Target, a bacterial nuclease or one domain of it: MLFTLLLAAAVVPNGQTFACTPTRVWDGDGPIWCREGAHVRLAGIAAREIDNSCRPGQPCPRASGPAARDALVRLLGGPRGQTSTGHIRVAGSTMRCVSTGEAKGNRTGAWCSAPGIGDLSCAMIATGTVLRWERYAKGRCRSR

Starting binder, a nanobody (VHH) of 112 residues: EVQLVESGGGLVQAGGSLRLSCVASGILVSTHILAWYRQPPGNERDWVATILKSLTFYADSVKGRFTVSRDNAKNTLYLQMNSLEPEDTATYYCWDFDEGIWGQGTLVTVSS

Structure prediction before any mutation:
């Protein structure tokens, strides 16, 4: 049924370019819900969870989870409200993303270029609220 | 030769204010992502604030008390620090994300 297709997150295959018009955000490395259907996990970075915990085996930034989420929301044009479950609504400009394949939970890992910002993962690192995750960053977003 | 030179540090009483300056050469502050970091004695550098185009971002510990800004005509980045606390004692560094370059630092000491 066509209605049931609208309930599933669309995972974009590795290497494909896709559009993401952000509609809401959970934490500082995503997911970003795209109007086009993907749930984007920003590639190459790690943020604290919203409860400030760090998952084992990933970089643990000093900045809080809410600080990283708020930075991402601001880069995506600022908040437009909040859902009853705590997601922050946004109305960001459409990004051009390149998939790195499936991430946990039917998410698409991706590098996304946001208008006026450039690479969103790199911009997040520059805000000081997330850490580069070397295993996944592929040498991107380096500074000396 | 990109250079960042901080100034304005010093000794200040708790509750006081200071403004730090970072004068840039070899880059335009208007086009670069710039940040302030601080290193408390015996600790690692901590992020303080970032300016990216017209957007500003702050660490939770300084939000509402510190303001980052720039004066493009003077090619200078500023950090206005209000309501200073002893925990703000640190060497403050200006950082250019695009070049990967740090300034030499300026010491701020907040006495109780």

The site consists of two helical segments of the target, one bearing Ala71, Arg74 and Leu75 and the other Ala126 and Thr127, together with neighboring loops. Numbering is sequential along each chain and follows no antibody scheme. All structures and binding effects described here are computed, and no binder has been made or tested.

In the starting complex, the binder's CDR2 reaches both helices. Its Leu55 and Phe57 lie against target Leu75, its Thr56 backbone hydrogen-bonds to Arg74, and its Thr50 hydrogen-bonds to the Ala126 backbone. Binder Ile33 (CDR1) and Phe97 (CDR3) also rest on Ala126. From the framework, Asp46 forms a salt bridge with target Arg62, and Trp47 hydrogen-bonds to the Thr127 backbone. Each candidate is built on, and compared with, the best design so far, called the baseline.

With T50V+G100W, predicted binding is much weaker. Valine lacks the hydroxyl of binder Thr50, its likely link to the target's Ala126 backbone, and tryptophan adds bulk to CDR3 where Gly100 only grazes target Ser143 and Arg144. The candidate has no reliable bound model, and the loss cannot be assigned to either replacement.

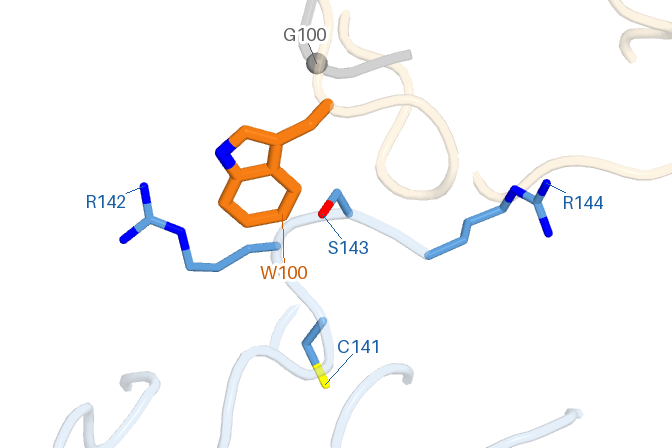
G100W beside target Cys141, Arg142, Ser143 and Arg144, with the old side chain gray, the new one orange and target residues blue. Each close-up shows one of several predicted models, with close polar atoms joined by dashes; the text counts only contacts that most of the models share.

L52Y+F97D+G100R is predicted to bind far more weakly, and its position on the target is uncertain. Aspartate puts a charge where binder Phe97 covers the nonpolar target Ala126, while Arg100 would bring positive charge near target Arg144. Either could be costly, as could the larger ring at CDR2 position 52.

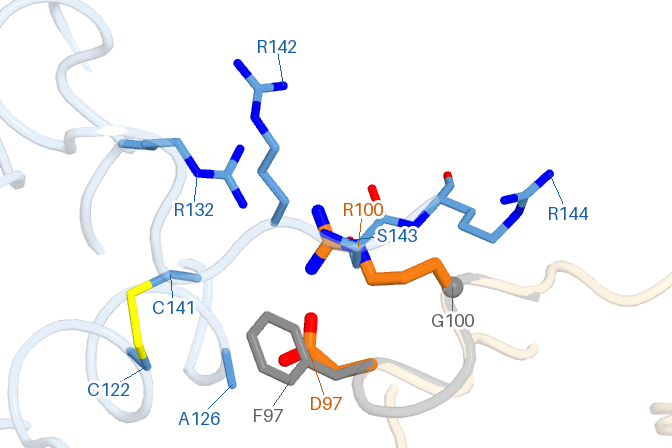
F97D and G100R laid onto the baseline pose, near target Ala126 and Cys141 to Arg144.

Predicted affinity is lower for L52V+L55Y. Binder Leu52, which only brushes target Leu75, Ile117 and Ala123, is shortened, and Leu55 gives way to a large aromatic group beside target Leu75. This may spoil the fit of CDR2, although no dependable complex is available to show it.

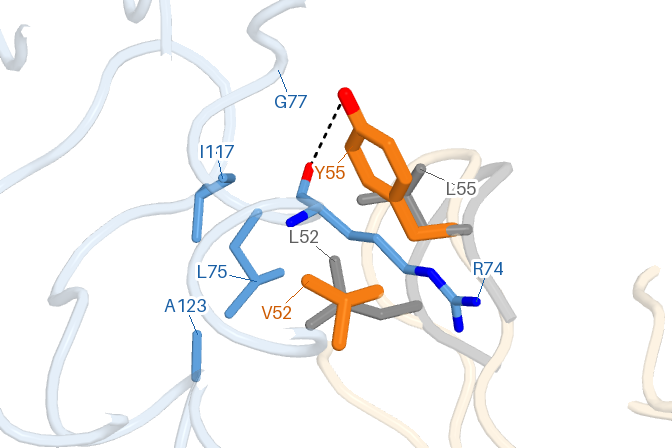
L55Y and L52V near target Arg74, Leu75, Ile117 and Ala123.

F57M+G100W is computed to be strongly unfavorable. A flexible chain replaces the binder ring that lies across target Ala71, Leu75 and Thr127, and position 100 is again enlarged. The binder cannot be placed with confidence, so the cause remains open.

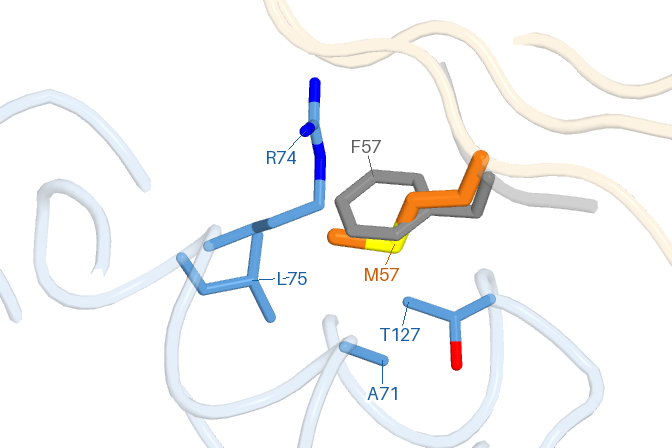
F57M among target Ala71, Arg74, Leu75 and Thr127.

For L52I+L55I+G100W, predicted binding is improved. Binder Ile52 now packs against target Ala123, and Ile55 rests on Arg74 where leucine met Leu75. Trp100 lies against target Arg142 and Ser143, plausibly burying loop surface that glycine cannot cover. The contributions are not separated, but tryptophan at 100 is evidently acceptable in this setting. All three replacements enter the baseline.

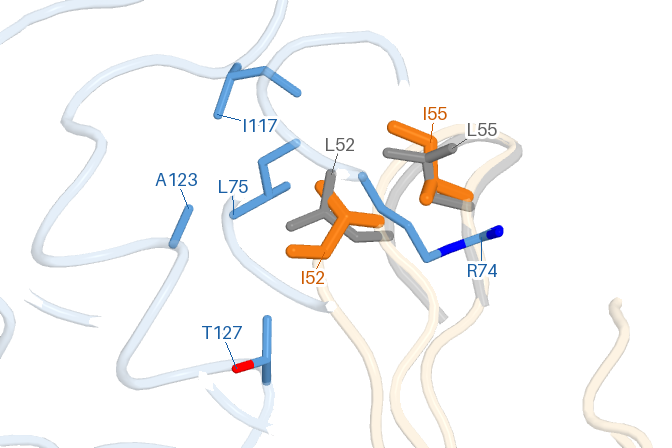
L52I and L55I near target Arg74, Leu75, Ile117, Ala123 and Thr127.

F57M+W95R is predicted to bind more tightly and becomes the baseline. Binder Met57 meets the same target residues as the phenylalanine it replaces: Ala71, Arg74, Leu75 and Thr127. CDR3 position 95 has no persistent target contact before or after, so any effect there is presumably indirect. Elsewhere, binder Ile33 moves from Ala126 to Ala123 and Trp100 gains Cys141, while Trp47 loses Thr129 and Thr50 loses Thr127. These shifts do not clearly explain the gain.

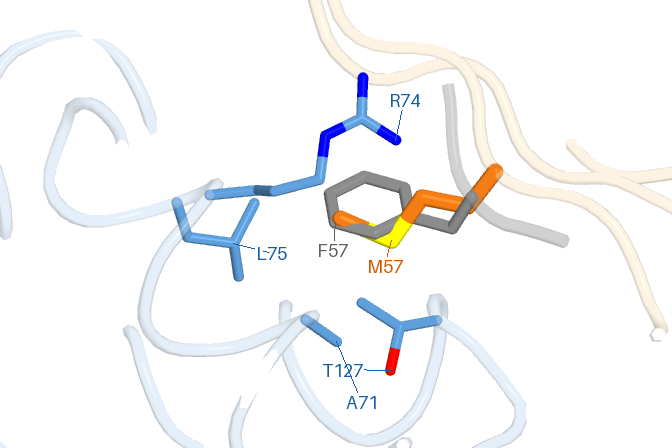
F57M against target Ala71, Arg74, Leu75 and Thr127.

Predicted binding is sharply reduced by T50L+K53L+T56S, which yields no trustworthy complex. Leucine at 50 adds bulk and removes the hydroxyl beside target Ala126, and leucine at 53 removes the lysine lying on target Gly116. Binder Thr56 bonds to target Arg74 through its backbone, which serine retains, so the first two replacements are the more obvious suspects.

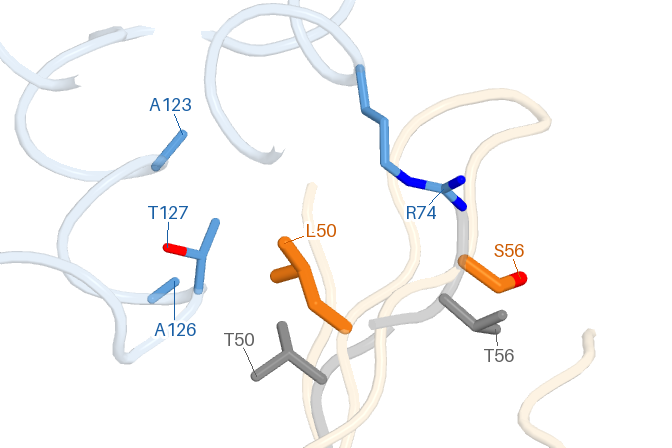
T50L and T56S near target Arg74, Ala123, Ala126 and Thr127.

K53Y+I55V gives much lower predicted affinity. Tyrosine substitutes a rigid ring for the flexible binder lysine at target Gly116, and valine shortens the side chain covering target Arg74 and Leu75. Both could loosen CDR2, but the modelled placement is too uncertain to tell.

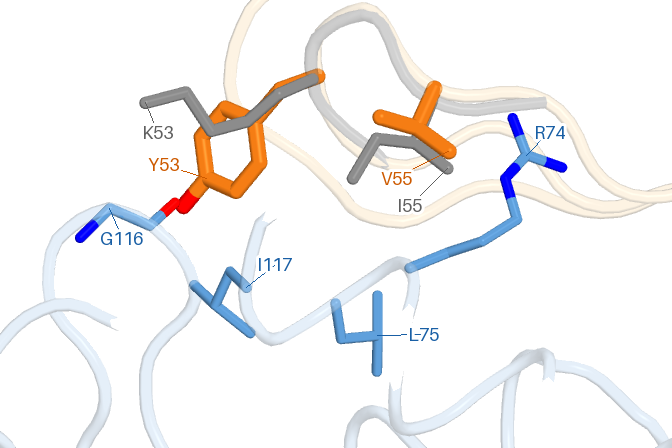
K53Y and I55V laid onto the baseline pose, near target Arg74, Leu75, Gly116 and Ile117.

With T50M+F97L, predicted binding is far weaker, and no convincing bound arrangement emerges. Both binder positions face target Ala126, and Phe97 in this baseline also touches Ile125. The pair lengthens one side chain and shrinks the other, perhaps upsetting the fit around this helix.

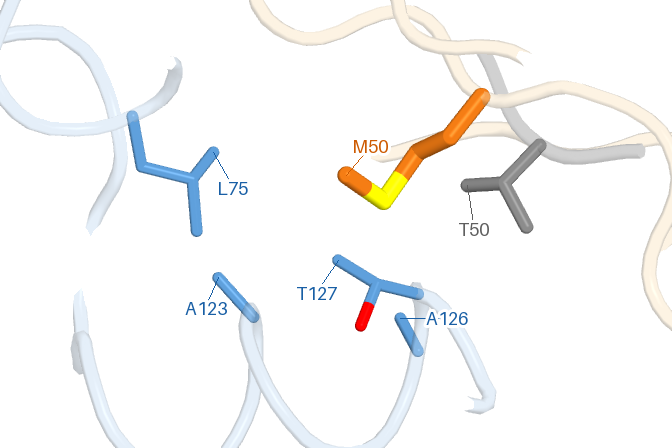
T50M near target Leu75, Ala123, Ala126 and Thr127.

T50F+T56E is computed to be highly unfavorable. A phenyl ring may not fit where binder Thr50 sits close to the target's Ala126 backbone. Glutamate at 56 could in principle pair with target Arg74, but there is no reliable model in which to look for such a bridge.

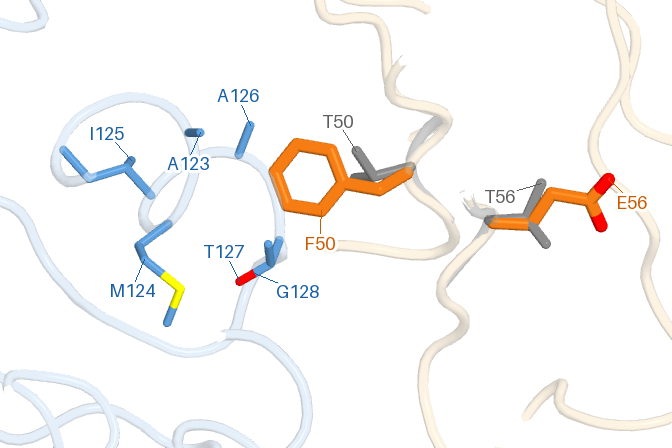
T50F and T56E laid onto the baseline pose, near target Ala123 to Gly128.

I52F+W100D is predicted to bind much more weakly, without a well-defined position on the target. Binder Trp100 by now covers target Cys122, Cys141, Arg142 and Ser143. Aspartate would give up most of that surface, and the nearby arginines apparently do not rescue the candidate. Phenylalanine at 52 may also crowd the space near target Leu75 and Ala123.

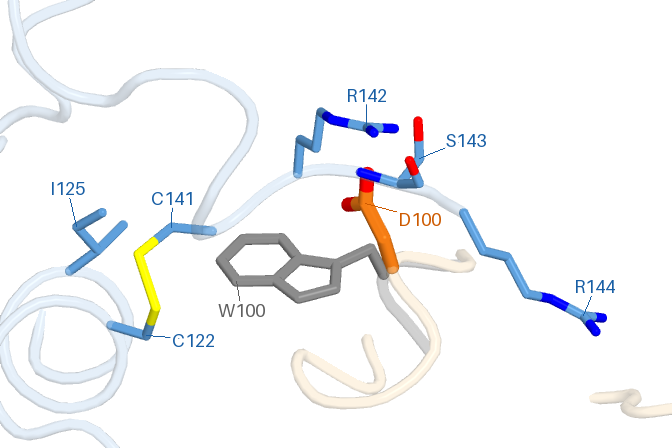
W100D laid onto the baseline pose, near target Cys122, Ile125 and Cys141 to Arg144.

Under I52L+I55L+M57F, predicted binding is essentially unchanged, and the baseline is retained. These replacements restore the starting CDR2. Binder Leu55 and Phe57 keep the contacts of the residues they replace, and Leu52 packs on target Leu75, which isoleucine only skims. Either hydrophobic set seems to serve. Since this candidate differs from the start only by W95R+G100W, that pair probably accounts for much of the progress so far.

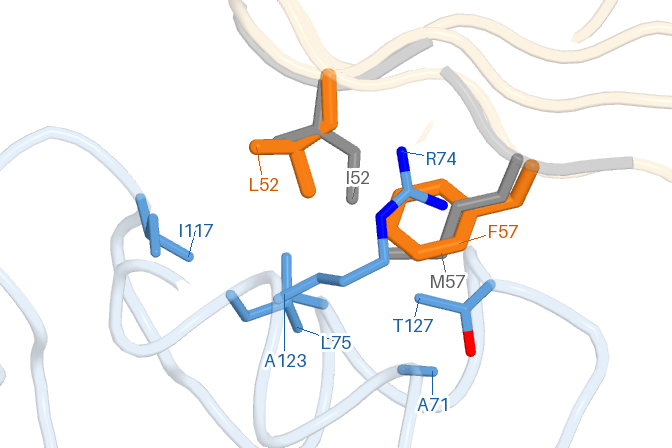
M57F and I52L near target Ala71, Arg74, Leu75, Ile117, Ala123 and Thr127.

For F97L alone, predicted affinity is much lower, and the complex is no longer credibly modelled. Leucine remains hydrophobic but lacks the broad, flat face that binder Phe97 presents to target Ile125 and Ala126, suggesting that size and shape matter here. This replacement could by itself account for the T50M+F97L result, leaving methionine at 50 unresolved.

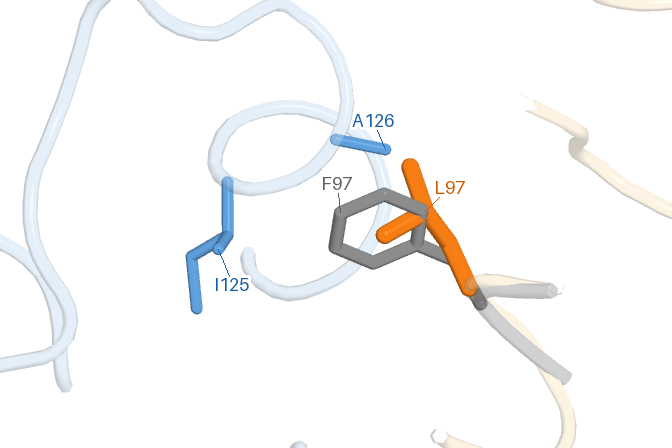
F97L laid onto the baseline pose, beside target Ile125 and Ala126.

K53A greatly reduces predicted binding and leaves the binder's placement in doubt. Binder Lys53 packs only on target Gly116, a modest contact that does not fully explain so large an effect. Its long chain or its charge may matter, which would also fit the results for candidates carrying leucine or tyrosine here.

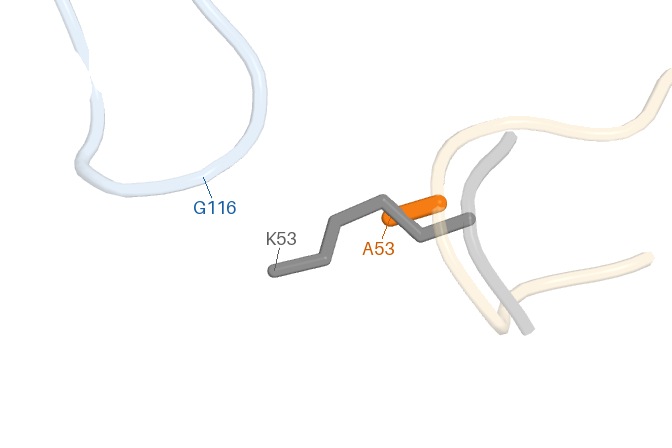
K53A beside target Gly116.

With T50V alone, predicted binding is much stronger, and the replacement is kept. Binder Val50 still packs on target Ala126 but gives up the hydrogen bond to its backbone, which binder Trp47 now supplies. Binder Ile52 also gains contact with target Ile117. Valine is close to threonine in size and shape, so it probably preserves the fit while sparing a hydroxyl from burial. The contrast with T50V+G100W on the starting design, a pair also present here, shows how much the prediction depends on the remaining sequence.

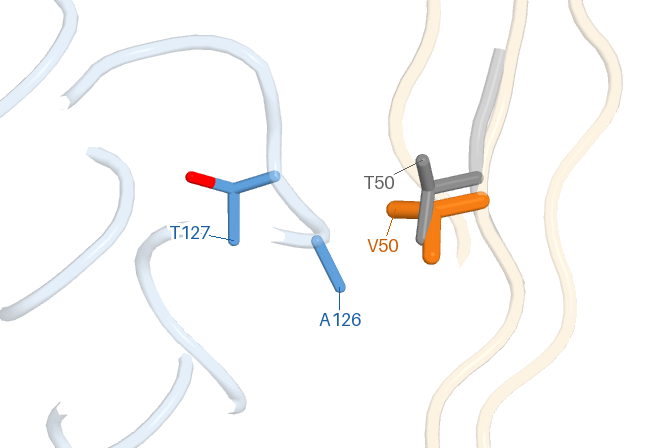
T50V beside target Ala126 and Thr127.

This last candidate is the best overall. It carries T50V+L52I+L55I+F57M+W95R+G100W, has a confidently modelled interface, and is predicted to bind far more tightly than the starting design.

Final binder: EVQLVESGGGLVQAGGSLRLSCVASGILVSTHILAWYRQPPGNERDWVAVIIKSITMYADSVKGRFTVSRDNAKNTLYLQMNSLEPEDTATYYCRDFDEWIWGQGTLVTVSS

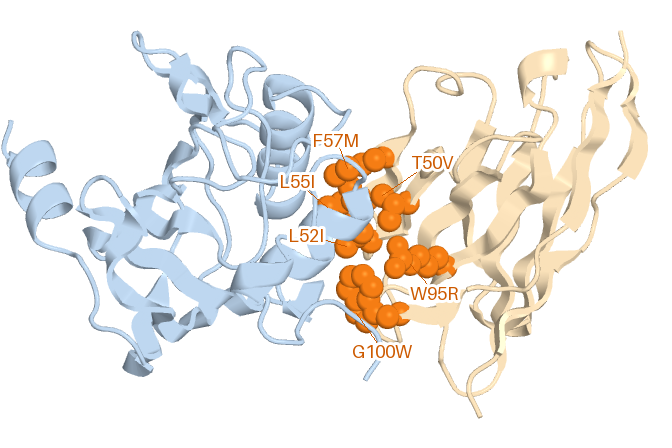
The whole final complex, with the target pale blue, the binder pale orange and side chains that differ from the start as orange spheres.

The predictions favor a binder that covers both target helices with closely fitted, largely nonpolar side chains. Around target Ala126, they favor a compact valine at binder position 50, an aromatic ring at 97, and Trp47 as the backbone's hydrogen-bond partner. Along target Ala71, Arg74 and Leu75, they accept either Ile52, Ile55 and Met57 or Leu52, Leu55 and Phe57, as compared with threonine still at 50. They favor keeping Lys53 at target Gly116, and Trp100 spread over target Cys122, Ile125 and Cys141 to Ser143. Arg95 accompanies a gain without a steady contact of its own. The salt bridge from binder Asp46 to target Arg62 and the backbone bond from binder Thr56 to Arg74 persist, though neither is probed alone.

The clearest things to avoid are trimming binder Phe97 to leucine and Lys53 to alanine. The predictions also disfavor candidates with larger residues at 50, aromatic rings at 52, 53 or 55, or charges at 97 or 100, although each of these appears only alongside other replacements.